User: What is the target, and where does the binder sit?

Advisor: The target is an ester cyclase from the Enterobacter cloacae complex, possibly one domain of it. The site spans hydrophobic strands, an arginine-bearing helix and nearby loops, including the N-terminal segment.

User: Here are the sequences.

Target: FIQQSPLAVNFIDKTPPEGRKQGPEGAILASRAFRTAVPDLRCDVEQMIISGNRVVSHLHFHGTFTGTFGELKGKGQKIDFIATDIYEINDGKIVANWHIEDNLTLMKQLGAL

Starting minibinder, 74 residues: MSESEKRKDELEVLAEMAVLDAEGHMPDDEEVKSFLEKLEKRLKEALEGDPSDEEVEKIRKMVKELDRKIVEAQ

Computed backbone of the complex, before any changes:
Amino acid sequence: FIQQSPLAVNFIDKTPPEGRKQGPEGAILASRAFRTAVPDLRCDVEQMIISGNRVVSHLHFHGTFTGTFGELKGKGQKIDFIATDIYEINDGKIVANWHIEDNLTLMKQLGAL
Amino acid sequence: MSESEKRKDELEVLAEMAVLDAEGHMPDDEEVKSFLEKLEKRLKEALEGDPSDEEVEKIRKMVKELDRKIVEAQ
Repeated sequence: FIQQSPLAVNFIDKTPPEGRKQGPEGAILASRAFRTAVPDLRCDVEQMIISGNRVVSHLHFHGTFTGTFGELKGKGQKIDFIATDIYEINDGKIVANWHIEDNLTLMKQLGAL
Repeated sequence: MSESEKRKDELEVLAEMAVLDAEGHMPDDEEVKSFLEKLEKRLKEALEGDPSDEEVEKIRKMVKELDRKIVEAQ
């Protein structure tokens, strides 16, 4: 919806999960999948640290797994996990992202372990 | 790195968060659509100018409010 993407044309996902497309589409598709699984998903920015051309955001995701995630159907499980993004910014655009989340906690919450 | 550059870097990350939120699921709700238009306008103006700390804080709160509005409109 934002007319101009904050991502540079040459944006690189530095930590792509298996199968993720490079460019803005990869992250948008992941967001859609997650919102499908967790319609009430909220994301709180707990910290934001700016140093040089880097922005670090520490995030807390929470909600209820009531939708679907692949073959898994939600049974009302609590979703409550943390993640961190490191962004590299050049010429007023995001050129790279390193993302990590507590996947063990998330996969347990989804019932995939 | 100047304070203005730091403020704009934060705004770009906040803008990305808003894009991901809106593209994840945008309800067919006029209040949410109107709010997103106001947020986009503020982001554009701030990024083209010299945004104050107060303007960055306003935008940060609007991005958090967008998240809440999307959830409540579903």

How are mutations judged?

Advisor: Each trial is compared with the parent sequence, the best design so far. All structures and effects on binding come from prediction, not laboratory measurement.

User: What comes of mutating binder valine 13 to tyrosine, alanine 15 to leucine and glutamine 74 to tryptophan?

Advisor: The variant is far inferior by the score. In the parent sequence, Val13 rests against target Met48, Val55 and Tyr87, Ala15 meets target Pro6, and Gln74 hydrogen-bonds to the target's Pro39 backbone. The variant cannot be placed reliably. Crowding is plausible, but no single mutation can be blamed.

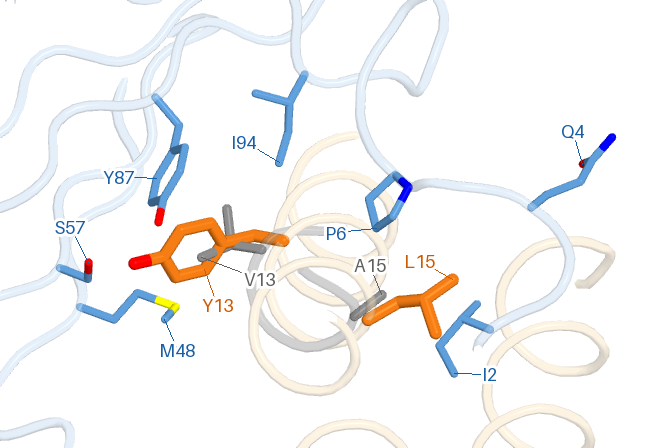
Valine 13 to tyrosine and alanine 15 to leucine, overlaid on the parent pose, with old side chains gray, new ones orange, and target residues including Pro6, Met48 and Tyr87 blue. In every panel, a dashed line is a polar contact in that particular model; the text goes by what most predictions agree on, which may be fewer bonds.

User: And leucine 20 to isoleucine, leucine 36 to phenylalanine and glutamate 40 to leucine?

Advisor: By the score, this is far inferior. Leu20 normally lies against Ala27, Ile28 and Ser31 of the target helix, while Leu36 and Glu40 hold the target's first three residues. No dependable pose emerges, perhaps because both patches change at once.

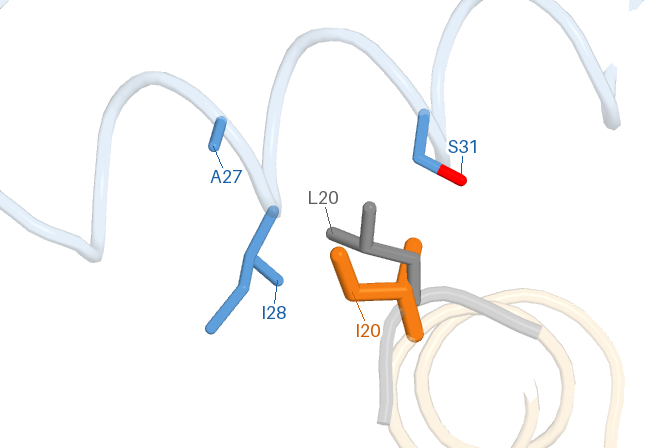
Leucine 20 to isoleucine beside target Ala27, Ile28 and Ser31.

User: What about glycine 24 to arginine?

Advisor: This mutation is far inferior by the score. Gly24, in the binder's first helix, only grazes target Ser31, Arg32 and Arg35. The variant's placement is uncertain, but a long, positive side chain probably suits neither the space nor the charge there.

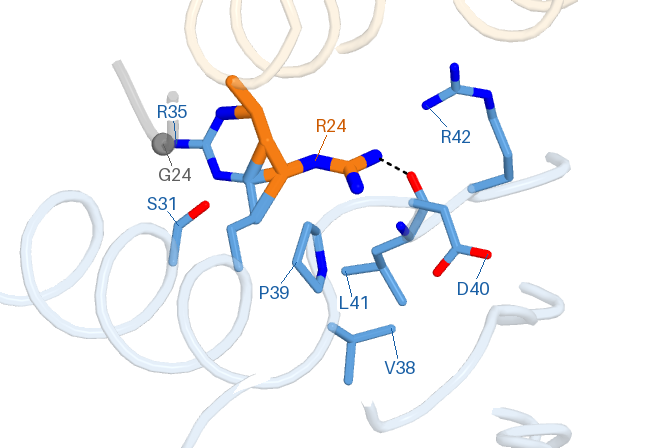
Glycine 24 to arginine near target Ser31, Arg35 and Pro39.

User: Methionine 26 to glutamine?

Advisor: It is far superior by the score and becomes the parent sequence. Met26, in a binder loop, has no consistent partner, whereas Gln26 leans on target Arg32 and hydrogen-bonds to it. An amide able to accept arginine's hydrogen bond likely explains the gain.

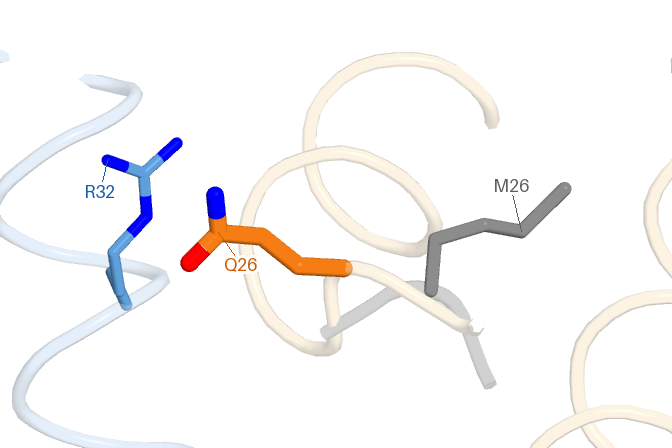
Methionine 26 to glutamine beside target Arg32.

User: How does glutamate 16 to valine fare?

Advisor: The result is far inferior by the score. Both side chains touch target Pro6, Leu7 and Ile94, so local contacts do not explain it. Elsewhere, Gln26 loses its hydrogen bond to target Arg32, and Lys64 its salt bridge to target Asp44. Valine, branched next to the backbone, may unsettle the first helix.

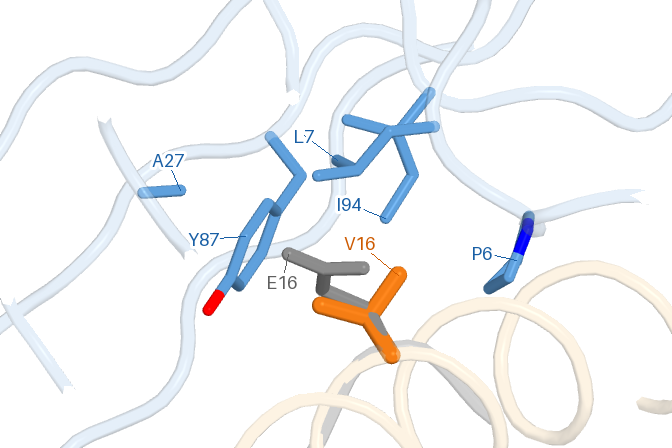
Glutamate 16 to valine among target Pro6, Leu7 and Ile94.

User: Arginine 68 to lysine?

Advisor: The two are about level by the score, so Arg68 stays. Either long, positive side chain reaches from the third helix to target Arg42.

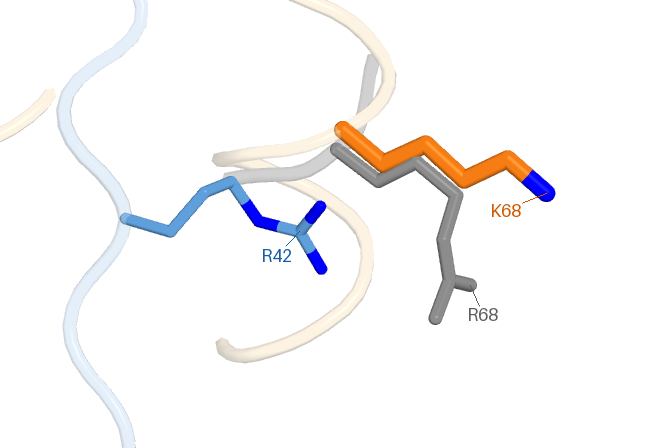
Arginine 68 to lysine beside target Arg42.

User: What of glutamate 10 to phenylalanine, glutamate 12 to threonine and alanine 18 to phenylalanine?

Advisor: The score is essentially unchanged, and none is kept. Along the first helix, position 10 still touches target Met48 and position 18 target Phe1, while position 12 trades target Gly92 for Ile94. The rings find no new partners.

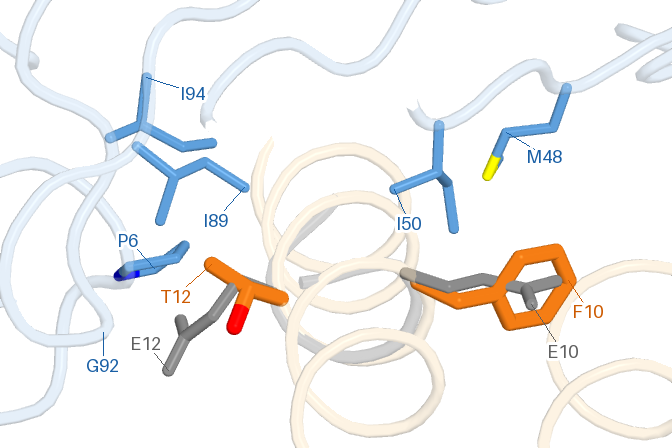
Glutamate 12 to threonine and glutamate 10 to phenylalanine near target Met48, Gly92 and Ile94.

User: Alanine 15 to leucine, glutamate 23 to glutamine and glutamine 26 to glutamate?

Advisor: Together they are inferior by the score. Leu15 still meets target Pro6, though binder Val19 loses that contact. The salt bridge to target Arg32 moves from helical position 23 to loop position 26. The charge may be better placed on the helix, but this trial cannot isolate that.

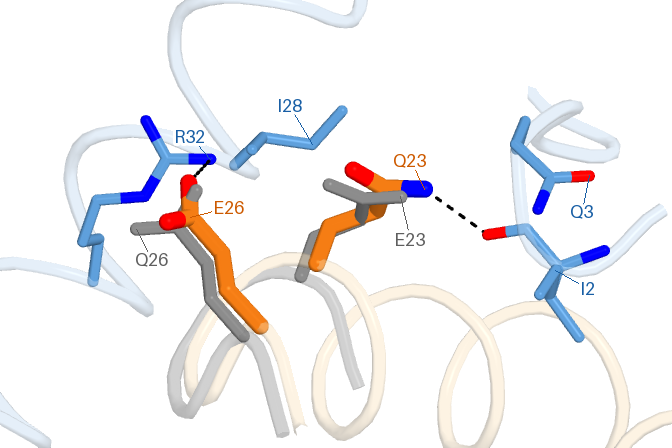
Glutamate 23 to glutamine and glutamine 26 to glutamate near target Ile28 and Arg32.

User: How about glutamate 16 to lysine, aspartate 67 to glutamate and glutamine 74 to isoleucine?

Advisor: That combination is far inferior by the score. The original residues touch the target around Pro6, Arg42 and Pro39, respectively. Without a trustworthy pose for the variant, contacts cannot reveal the cause.

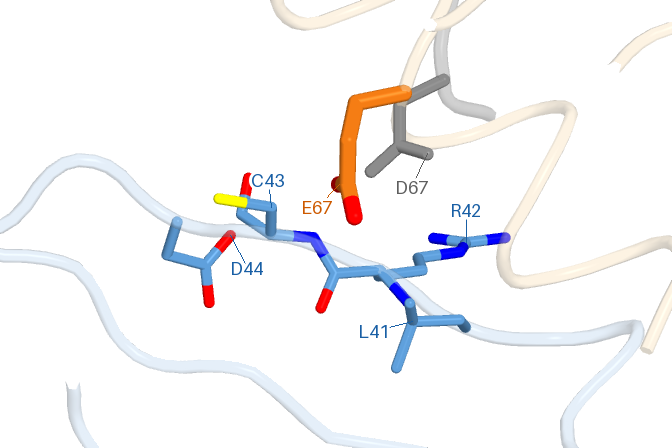
Aspartate 67 to glutamate, overlaid on the parent pose, near target Arg42, Cys43 and Asp44.

User: Alanine 18 to isoleucine?

Advisor: By the score, it is far inferior. Ala18 touches target Phe1, while Ile18 makes no lasting contact. Since phenylalanine is tolerated here alongside other mutations, branching near the backbone seems a likelier problem than size.

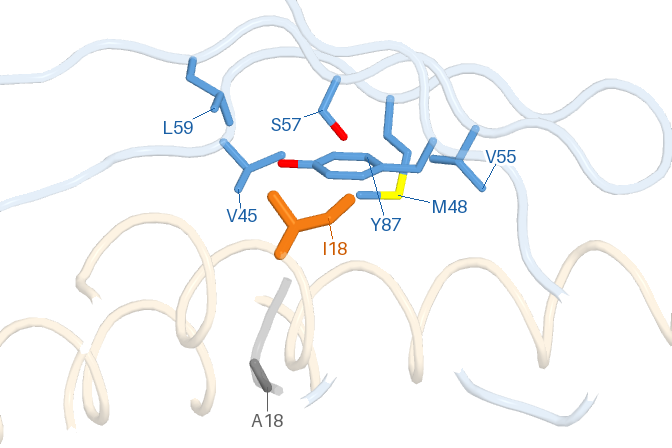
Alanine 18 to isoleucine, with the old binder overlaid on the new pose, near target Val45, Met48 and Tyr87.

User: And valine 13 to leucine?

Advisor: This variant is far inferior by the score. Val13 nestles against target Val55 and Tyr87, and with leucine the binder has no convincing placement. Both are hydrophobic, which suggests that shape matters on these strands.

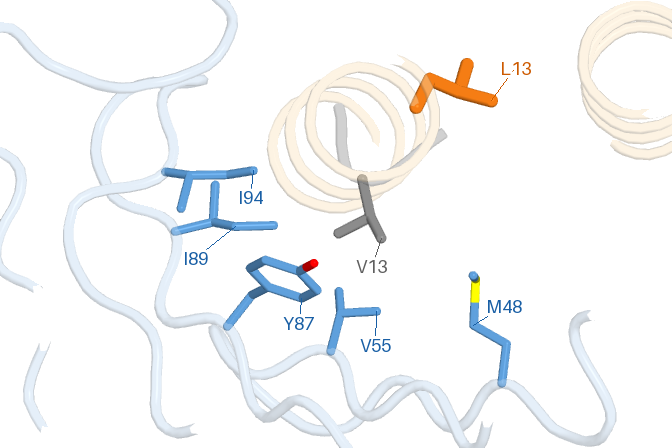
Valine 13 to leucine, overlaid on the parent pose, near target Met48, Val55 and Tyr87.

User: What happens with lysine 6 to tryptophan, leucine 20 to asparagine and aspartate 21 to glutamine?

Advisor: The set is far inferior by the score. Trp6 keeps the contact with target Ile50. Asn20 adds a hydrogen bond to target Ser31 but leaves Ala27 and Ile28, and Gln21 gives up the salt bridge to target Arg35. Lost hydrophobic contact and lost charge pairing may both contribute.

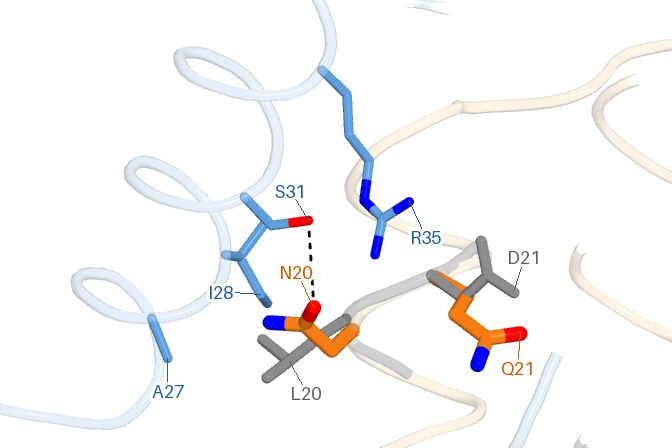
Leucine 20 to asparagine and aspartate 21 to glutamine beside target Ile28, Ser31 and Arg35.

User: Aspartate 21 to tyrosine?

Advisor: Tyrosine is inferior by the score. It touches target Cys43 but forfeits the salt bridge to target Arg35. Binder Asp67 gains bridges to target Arg35 and Arg42, while Lys64 loses its own to target Asp44. The rearrangement apparently fails to compensate.

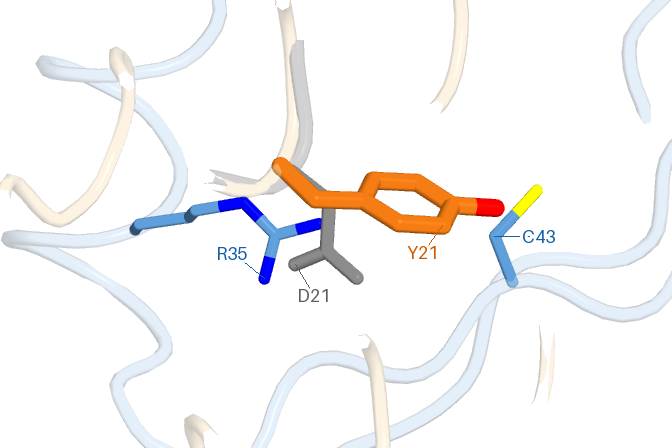
Aspartate 21 to tyrosine with target Arg35 and Cys43.

User: Aspartate 9 to glutamine, glutamate 16 to leucine and aspartate 67 to glutamate?

Advisor: This trial is superior by the score, and all three enter the parent sequence. Gln9 keeps target Ile89, adds Ile50 and hydrogen-bonds to the Gly52 backbone. Leu16 retains target Pro6, Leu7 and Ile94 and adds Tyr87, plausibly suiting that oily patch better than a charge does. Glu67 preserves the contacts with target Arg42 and Cys43 but sits near the like-charged Asp44. The credit cannot be divided.

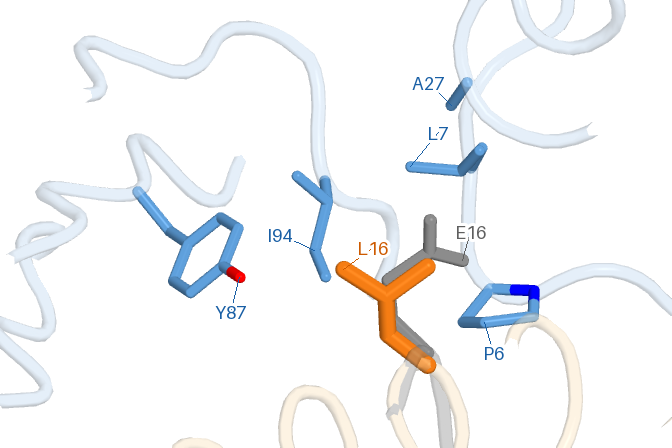
Glutamate 16 to leucine among target Pro6, Leu7, Tyr87 and Ile94.

User: What about glutamate 10 to tryptophan, valine 13 to isoleucine and valine 19 to isoleucine?

Advisor: They are far inferior by the score. The binder sits differently: positions 10 and 13 lose their hold around target Met48, and position 19 leaves target Ile2 and Pro6 for Cys43, Val45 and Leu59. Added bulk may spoil the original fit.

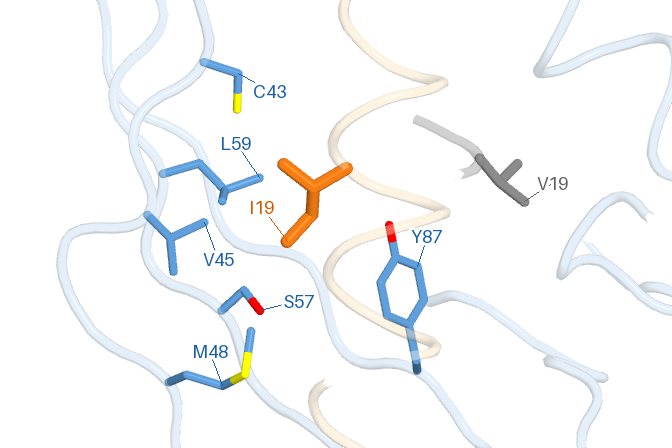
Valine 19 to isoleucine, with the old binder overlaid on the new pose, near target Cys43, Val45 and Leu59.

User: Glutamine 9 to tyrosine, leucine 16 to phenylalanine and alanine 22 to methionine?

Advisor: By the score it is roughly a tie, so the parent sequence stands. Tyr9 reaches target Asn53 but drops the Gly52 hydrogen bond, Phe16 adds target Ala27, and Met22 merely brushes target Phe1, which Ala22 rests against. Gains and losses may cancel.

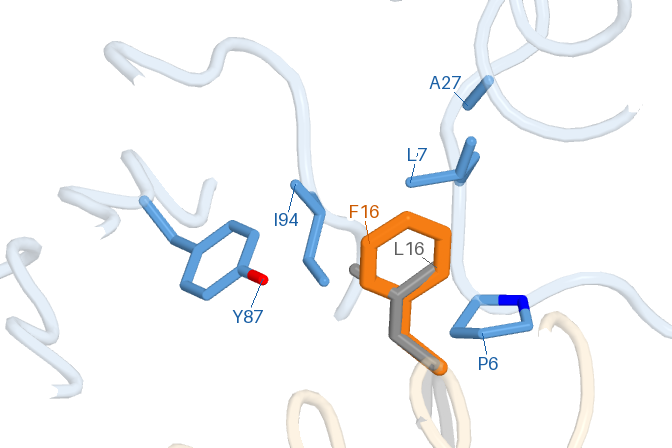
Leucine 16 to phenylalanine among target Pro6, Ala27 and Tyr87.

User: Which design ranks highest overall?

Advisor: The one carrying Gln9, Leu16, Gln26 and Glu67. It is far superior to the start by the score, with a confidently predicted interface.

Sequence: MSESEKRKQELEVLALMAVLDAEGHQPDDEEVKSFLEKLEKRLKEALEGDPSDEEVEKIRKMVKELERKIVEAQ

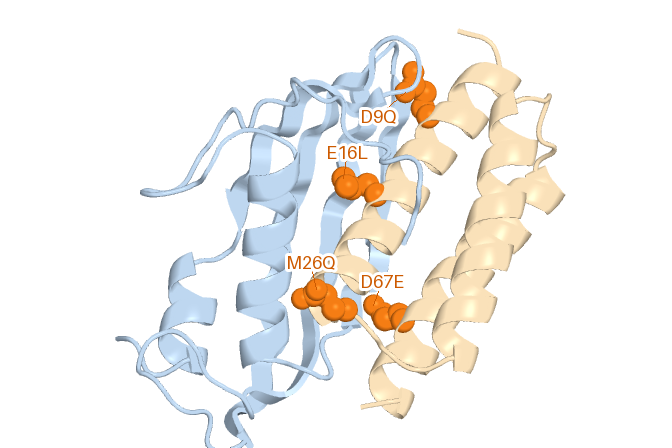
The whole complex, with the target pale blue, the binder pale orange and side chains differing from the start as orange spheres.

User: What does this target want from a binder?

Advisor: The predictions favor a first helix with well-fitted hydrophobic side chains: compact Val13 on the target's strands, Leu20 on its helix and, on evidence from combined mutations, leucine or perhaps phenylalanine at 16. They also favor polar partners for the target's arginines, with binder Asp21 facing Arg35, and Glu23 and Gln26 facing Arg32. Binder Gln9, Glu67 and Gln74 supply modelled hydrogen bonds to the target backbone, though their individual worth is unresolved.

The predictions disfavor enlarging Val13, placing side chains branched near the backbone at 16 or 18, removing the charge at 21, and replacing Gly24 with arginine.